A leucine near the end of a helix sits at the heart of this site on FabZ, a 3-hydroxyacyl-[acyl-carrier-protein] dehydratase from Streptomycetaceae. The starting design, a 78-residue minibinder, surrounds it with side chains from its helix and first strand, and that strand also pairs with the target's N-terminal strand. All structures and effects on binding here are computed, not measured, and reflect how a prediction model judges the interface.

Target sequence: MFLRSMFAVAAEMGALCGHLPERGLTPGVILPGSHTMQAFAQSGVLLYQLSSAPLADDEVTLVGTVKSRFLAPVVPGDQVVLDVRADRLSGHTFSFSAAVTVEGRSVAGFRGAMSRVTVQPAGARPW

Starting binder: SNVVITVPVELRKDPKTGKWTLYQNISVVSASKAAVEETGRKLDYILRKFELFYRRLFRLKSGKVKLLMYFRKPVNLN

This is the structural model for those sequences.
Amino acid sequence: MFLRSMFAVAAEMGALCGHLPERGLTPGVILPGSHTMQAFAQSGVLLYQLSSAPLADDEVTLVGTVKSRFLAPVVPGDQVVLDVRADRLSGHTFSFSAAVTVEGRSVAGFRGAMSRVTVQPAGARPW
Amino acid sequence: SNVVITVPVELRKDPKTGKWTLYQNISVVSASKAAVEETGRKLDYILRKFELFYRRLFRLKSGKVKLLMYFRKPVNLN
């Protein structure tokens, strides 16, 4: 099972950072990599449930680790595509990865893991 | 058969929570109609708290089956 997420980068998403004069961009406006990582994590939550089962009402997912490679800057006007795949389902653990592209060019790669956990009602804390 | 789920995400920061909203329009595509319908039933449950305003199943020229789901507001799973 594959999940493709995509979003358009709006100007208000950008943050000032380094110059990109060779690309003819407004200096210092680049999408922070944390936005793309958040898209990856949310895509993983959806893909996990679709690859296994929907969360029960007393369950949540916990994203454990995310390893990232940022290969090229992403700027306003870009359409970011995440091609997310399920790598492993083992017990209560889900491993997943994404290739991230703009116009077919690699801009990032992600690998992550998450787990399915049961939560207790707020008044029933074990400690 | 392979199922391809496409999520055209609109990233907007919720001013109250500071969280980014990811899912508004979902499409499911497969060569298997049964696989698309099963994935659609799972999505109906997973996203049951969100207002769905459009849901359509149709066959593409390639012979694959597509389900479209549109939500009135962006969806956040956390």
């Amino acid at each position: 099972m594959f999940l493709r997420s995509m979003f358009a980068v709006a100007a208000e998403m950008g943050a000032l950072c380094g110059h990109l004069p060779e690309r003819g961009l407004t200096p210092g406006v680049i999408l922070p990599g944390s936005h793309t990582m958040q898209a990856f994590a949310q895509s993983g939550v959806l893909l996990y449930q679709l690859s296994s089962a929907p969360l029960a009402d007393d369950e949540v997912t916990l994203v454990g680790t995310v390893k990232s490679r940022f290969l090229a800057p992403v700027v306003p006007g870009d359409q970011v595509v995440l091609d997310v795949r399920a790598d492993r389902l083992s017990g209560h653990t889900f491993s997943f990865s994404a290739a991230v592209t703009v116009e077919g060019r690699s801009v990032a790669g992600f690998r992550g893991a998450m787990s399915r956990v049961t939560v207790q009602p707020a008044g029933a804390r074990p400690w | 058969s392979n199922v391809v789920i496409t999520v055209p995400v609109e990233l907007r920061k919720d001013p109250k929570t500071g969280k980014w909203t990811l899912y508004q329009n979902i499409s499911v595509v497969s060569a298997s109609k049964a696989a698309v319908e099963e994935t659609g039933r799972k999505l109906d449950y997973i996203l049951r708290k969100f207002e769905l305003f459009y849901r359509r199943l149709f066959r593409l020229k390639s012979g694959k089956v597509k389900l479209l789901m549109y939500f009135r507001k962006p969806v956040n799973l956390n």

Each variant carries one mutation in the parent, the best binder design up to that point.

## Leucine 43 to methionine

Leu43, in the binder's helix, rests against target Leu50. With methionine there, the variant ranks about the same, and the parent stays. Met43 keeps that contact and also reaches target Leu46, so a flexible hydrophobic chain seems an even trade.

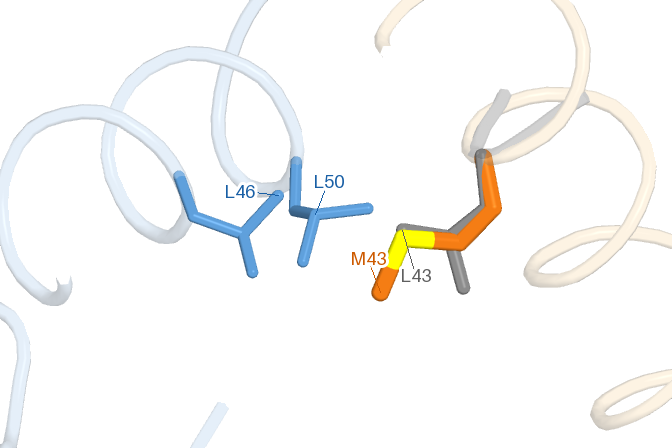
Leucine 43 to methionine, with the old side chain gray, the new one orange, and target Leu46 and Leu50 blue. These views use one predicted model apiece and draw its polar contacts as dashes; only those that persist from model to model count as bonds in the text.

## Leucine 77 to serine

Binder Leu77, in a loop, touches target Val45 and Leu46, and its backbone hydrogen-bonds to target Gln42. The serine variant ranks far worse. No reliable complex is predicted, perhaps because serine is too small and polar to cover that hydrophobic patch.

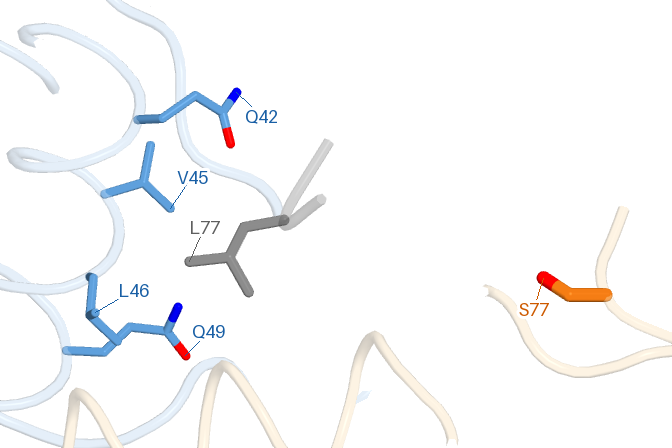
Leucine 77 to serine, overlaid on the parent's pose beside target Gln42, Val45, Leu46 and Gln49.

## Leucine 43 to glutamate

This mutation puts a charge where binder Leu43 meets target Leu50. It ranks far worse, and the binder cannot be placed with confidence. The likely cost is burying a carboxylate against a nonpolar surface.

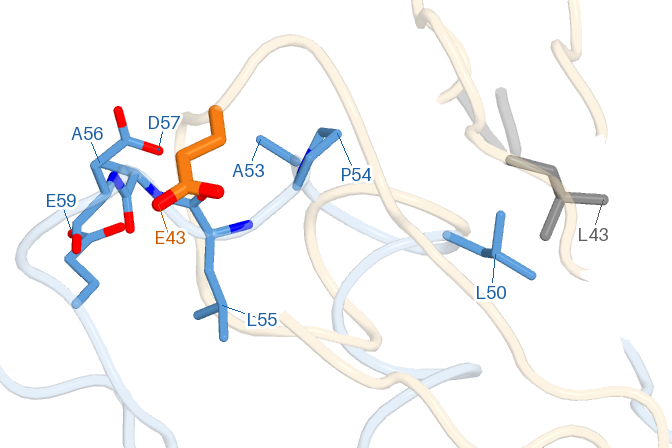
Leucine 43 to glutamate, overlaid on the parent's pose, with target residues including Leu50, Pro54 and Asp57.

## Isoleucine 5 to valine

Ile5, in the binder's first strand, contacts target Met1, Leu3 and Leu50 and pairs through its backbone with target Phe2 and Arg4. Valine ranks better, and this variant becomes the parent. Val5 keeps the pairing and both leucines but gives up Met1. Binder Val7 also leaves target Leu3, and binder Leu22 leaves target Gln42. The shorter chain may fit more comfortably, though the contacts do not explain the gain.

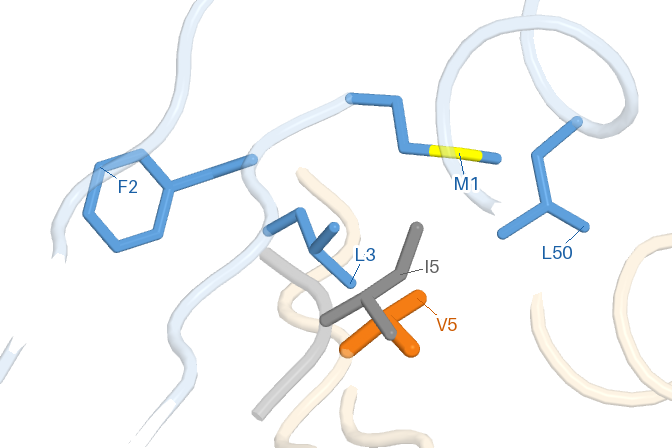
Isoleucine 5 to valine, with target Met1, Phe2, Leu3 and Leu50.

## Isoleucine 46 to asparagine

From the binder's helix, Ile46 nestles among target Leu46, Gln49, Leu50 and Pro54. Changing it to asparagine makes the design rank worse. Asn46 retains only Gln49, the binder shifts, and the salt bridge from binder Arg48 to target Asp57 breaks. An amide probably suits this largely hydrophobic hollow poorly.

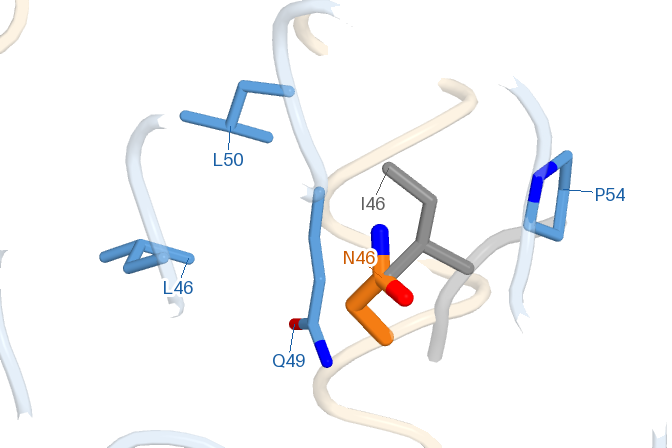
Isoleucine 46 to asparagine, with target Leu46, Gln49, Leu50 and Pro54.

## Leucine 43 to glutamate, with Val5

Glutamate again replaces the binder leucine lying against target Leu50, now in the Val5 parent. The variant ranks far worse. As before, there is no dependable pose, which supports the idea that this spot rejects a negative charge.

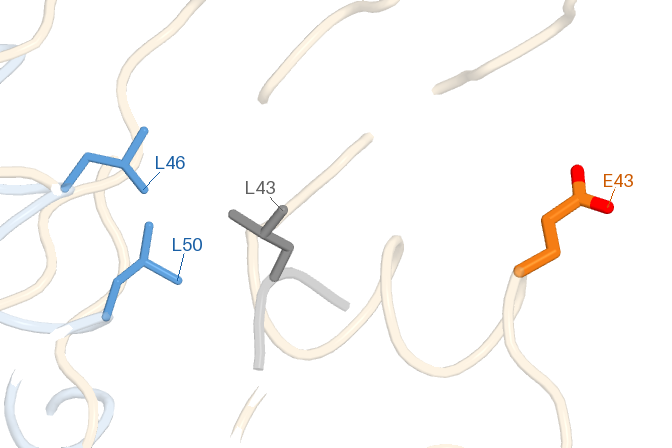
Leucine 43 to glutamate, overlaid on the parent's pose beside target Leu46 and Leu50.

## Leucine 57 to methionine

Leu57, in the binder's third strand, has no consistent contact with the target. Methionine ranks better and is carried forward. Met57 makes no lasting contact either, but the pose changes: binder Thr6 meets target Arg4, while binder Leu11 leaves target Met13 and binder Leu77 leaves target Val45 and Leu46. The benefit is presumably indirect.

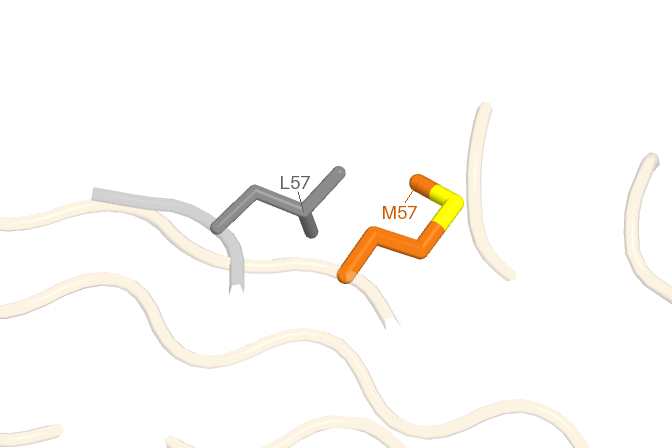
Leucine 57 to methionine, with no target residue near enough to draw.

## Leucine 47 to phenylalanine

Binder Leu47 sits in the helix without steadily touching the target. The phenylalanine variant ranks better and takes over as parent. Phe47 reaches target Leu46, and in the adjusted pose binder Val7 regains target Leu3 and binder Leu77 meets target Leu16. The larger ring plausibly spans a gap that leucine leaves open.

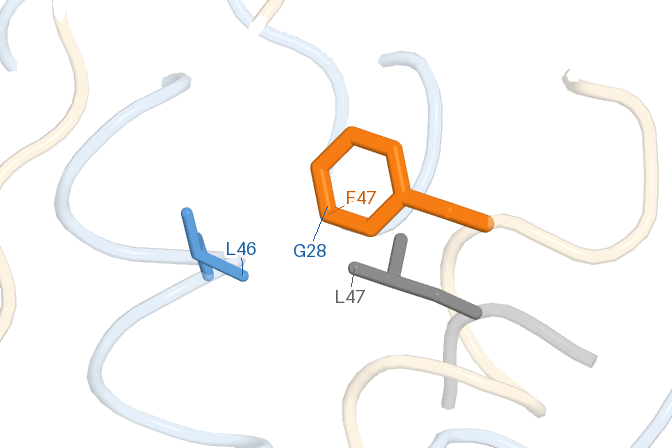
Leucine 47 to phenylalanine, with target Gly28 and Leu46.

## Valine 9 to threonine

Val9, in the binder's first strand, pairs with the backbone of target Met6 and leans on target Ile30 and Pro32. Threonine ranks worse. It adds a hydrogen bond to the Met6 backbone but loses both packing contacts as the binder moves. Since the two residues are similar in shape, polarity is the likely problem.

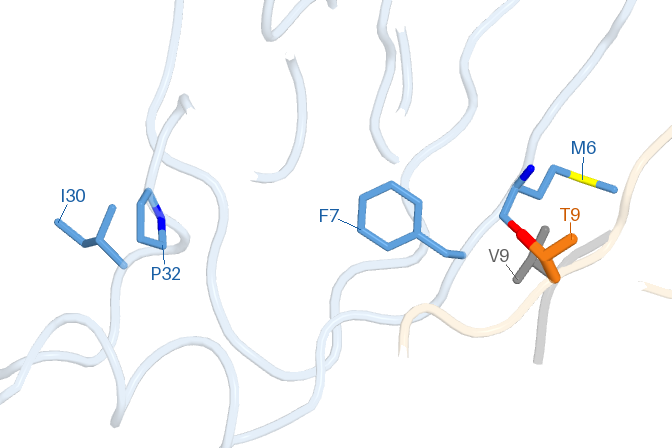
Valine 9 to threonine, with target Met6, Phe7, Ile30 and Pro32.

## Lysine 42 to leucine

Lys42, in the binder's helix, lies along target Leu50 and Pro54 and hydrogen-bonds to the backbone of target Leu50 and Ser52. With leucine, the design ranks far worse. The packing survives, but the hydrogen bonds vanish and the pose moves. Lysine's amine probably caps the free carbonyls at the end of the target helix, which leucine cannot do.

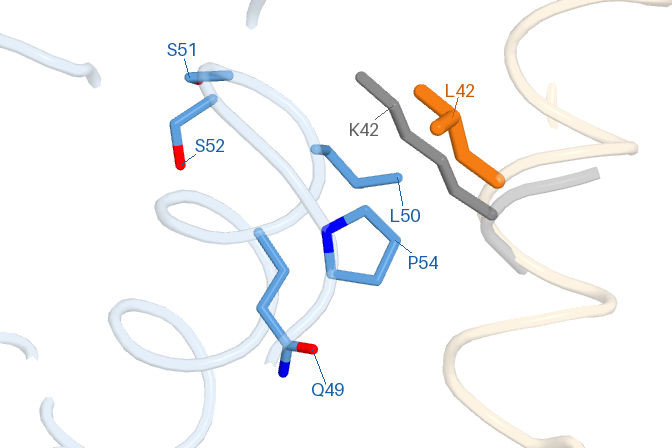
Lysine 42 to leucine, with target Gln49 through Ser52 and Pro54.

## Proline 8 to leucine

Binder Pro8, in the first strand, touches target Met6. Leucine leaves the ranking essentially unchanged and is not kept. Leu8 makes the same contact, although binder Val7 slips off target Leu3. Either nonpolar residue appears adequate.

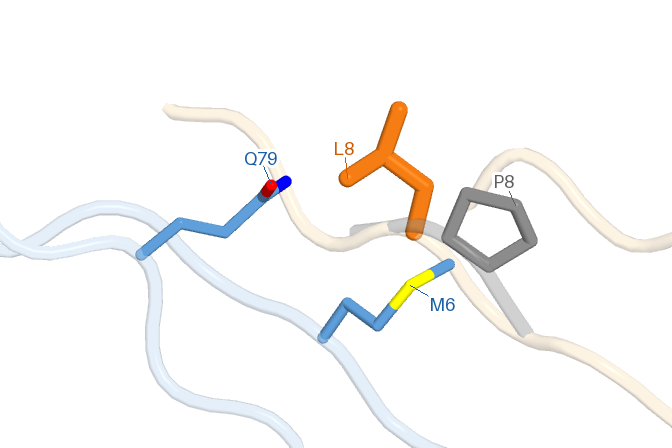
Proline 8 to leucine, with target Met6 and Gln79.

## Valine 75 to isoleucine

Val75, in the binder's C-terminal loop, sits against target Leu16. The isoleucine variant ranks far worse. The binder repositions, Ile75 has no stable partner, and binder Leu77 trades target Leu16 for Leu46. There may be no room for even one more carbon.

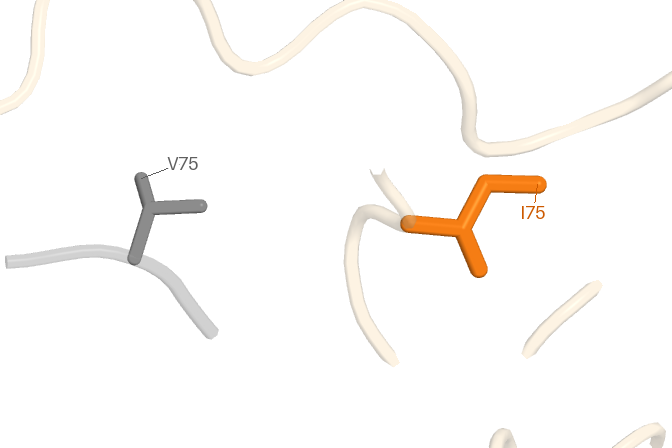
Valine 75 to isoleucine, with the parent overlaid on the new pose and no target residue near enough to draw.

## Valine 9 to isoleucine

This mutation enlarges binder Val9, which contacts target Ile30 and Pro32. The variant ranks about level with the parent, which is retained. Ile9 keeps the backbone bond to target Met6 but loses that packing. Threonine loses it too, so its poorer result more likely stems from the hydroxyl.

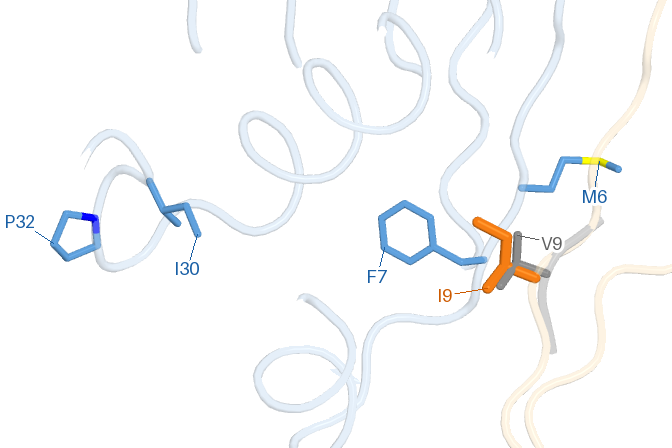
Valine 9 to isoleucine, with target Met6, Phe7, Ile30 and Pro32.

## Valine 75 to tyrosine

An aromatic ring replaces binder Val75 next to target Leu16. The result ranks far worse. In the altered pose Tyr75 only grazes target Gln42, and binder Leu77 also comes away from Leu16. As with isoleucine, excess bulk is a plausible cause.

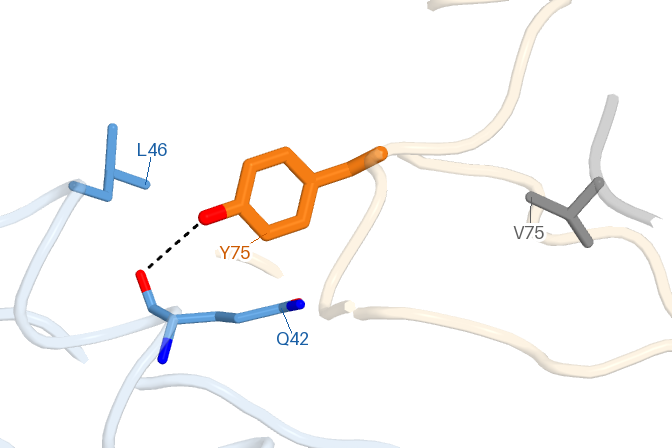
Valine 75 to tyrosine, with the parent overlaid on the new pose beside target Gln42 and Leu46.

## Leucine 43 to isoleucine

Binder Leu43, against target Leu50, is swapped for its isomer. This variant ranks worse. Ile43 still touches Leu50, so the contacts offer no explanation. Branching close to the backbone may suit the helix less well than leucine or methionine does.

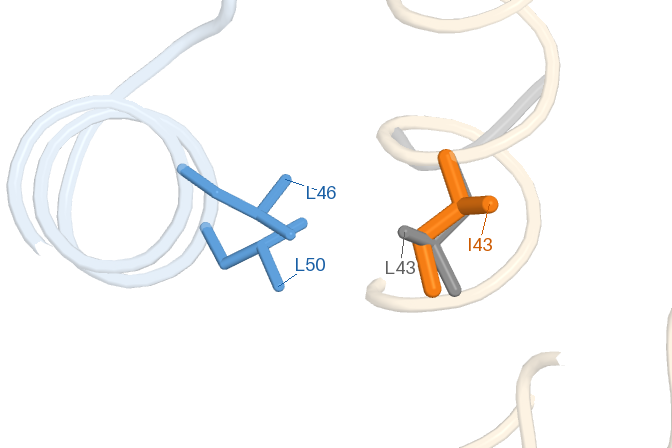
Leucine 43 to isoleucine, with target Leu46 and Leu50.

## Valine 5 to alanine

Binder Val5 fits against target Leu3 and Leu50. Trimmed to alanine, it gives a design that ranks far worse. The backbone pairing holds, but both side-chain contacts go, and binder Ile46 loses target Leu50 as the pose changes. A methyl group is probably too small to bridge the two leucines.

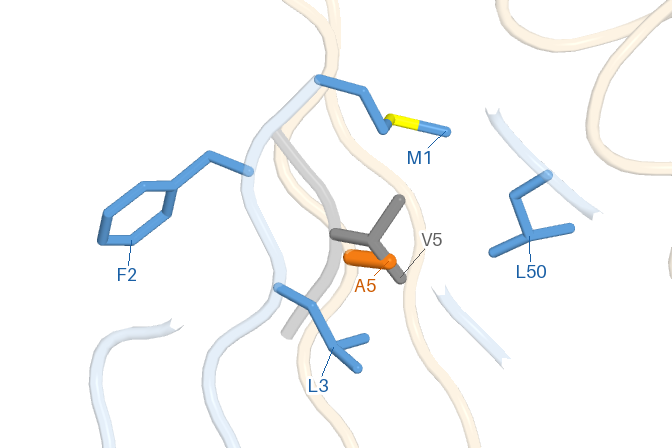
Valine 5 to alanine, with target Met1, Phe2, Leu3 and Leu50.

## Valine 3 to glutamate

Early in the binder's first strand, Val3 touches target Met1 and pairs with the backbone of target Phe2. Glutamate ranks worse. Both interactions persist, but the binder shifts, parting its Thr6 from target Arg4 and its Pro8 from target Met6. Glutamate's weaker preference for strands may be responsible.

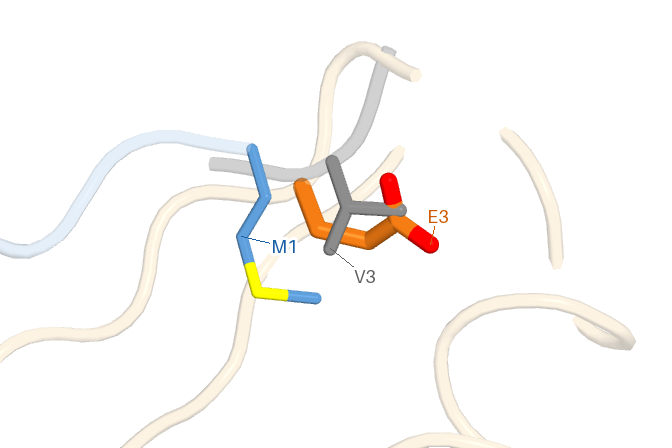
Valine 3 to glutamate, with target Met1.

## Lysine 42 to threonine

A short polar residue replaces binder Lys42, which hydrogen-bonds to the target backbone at Leu50 and Ser52. The variant ranks far worse. Thr42 still touches target Leu50 and Pro54 in a shifted pose but makes neither bond. Together with the leucine variant, this suggests that the position needs both a donor and the length to deliver it.

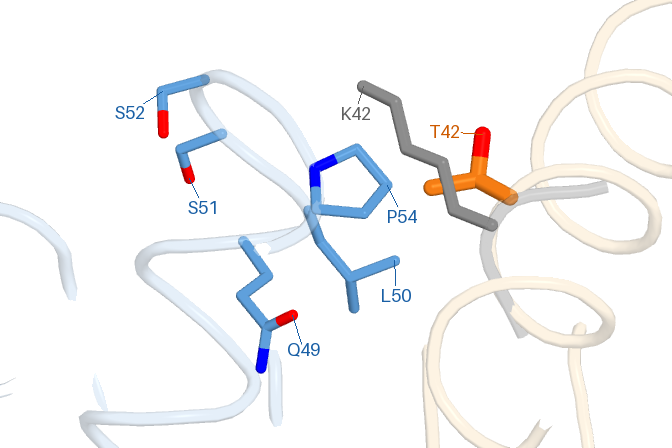
Lysine 42 to threonine, with target Gln49 through Ser52 and Pro54.

## What the predictions favor

The best design combines isoleucine 5 to valine, leucine 57 to methionine and leucine 47 to phenylalanine. It ranks far better than the start, and its interface is predicted with confidence.

Final binder: SNVVVTVPVELRKDPKTGKWTLYQNISVVSASKAAVEETGRKLDYIFRKFELFYRRMFRLKSGKVKLLMYFRKPVNLN

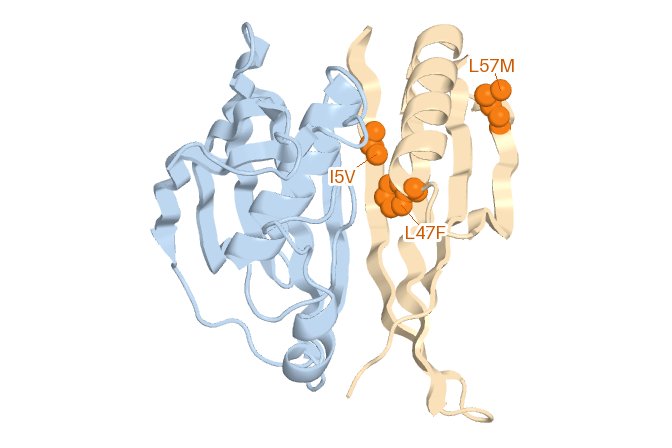
The final complex, with the target pale blue, the binder pale orange and the side chains that differ from the start as orange spheres.

The predictions favor a binder strand that pairs with target Phe2, Arg4 and Met6 and carries nonpolar, beta-branched residues at positions 3, 5, 7 and 9, with valine the best size tried at 5. In the binder's helix, they favor Lys42 bonding to the target backbone, and hydrophobic Leu43, Ile46 and Phe47 covering target Leu46 and Leu50. Binder Arg48 adds a modelled salt bridge to target Asp57. The binder's C-terminal loop does best with compact Val75 and hydrophobic Leu77 against target Leu16, while binder Met57 seems to help indirectly.

For predicted binding, the changes to avoid in the binder are polar or acidic residues at 3, 9, 43, 46 and 77, alanine at 5, beta-branching at 43, extra bulk at 75, and loss of the lysine at 42.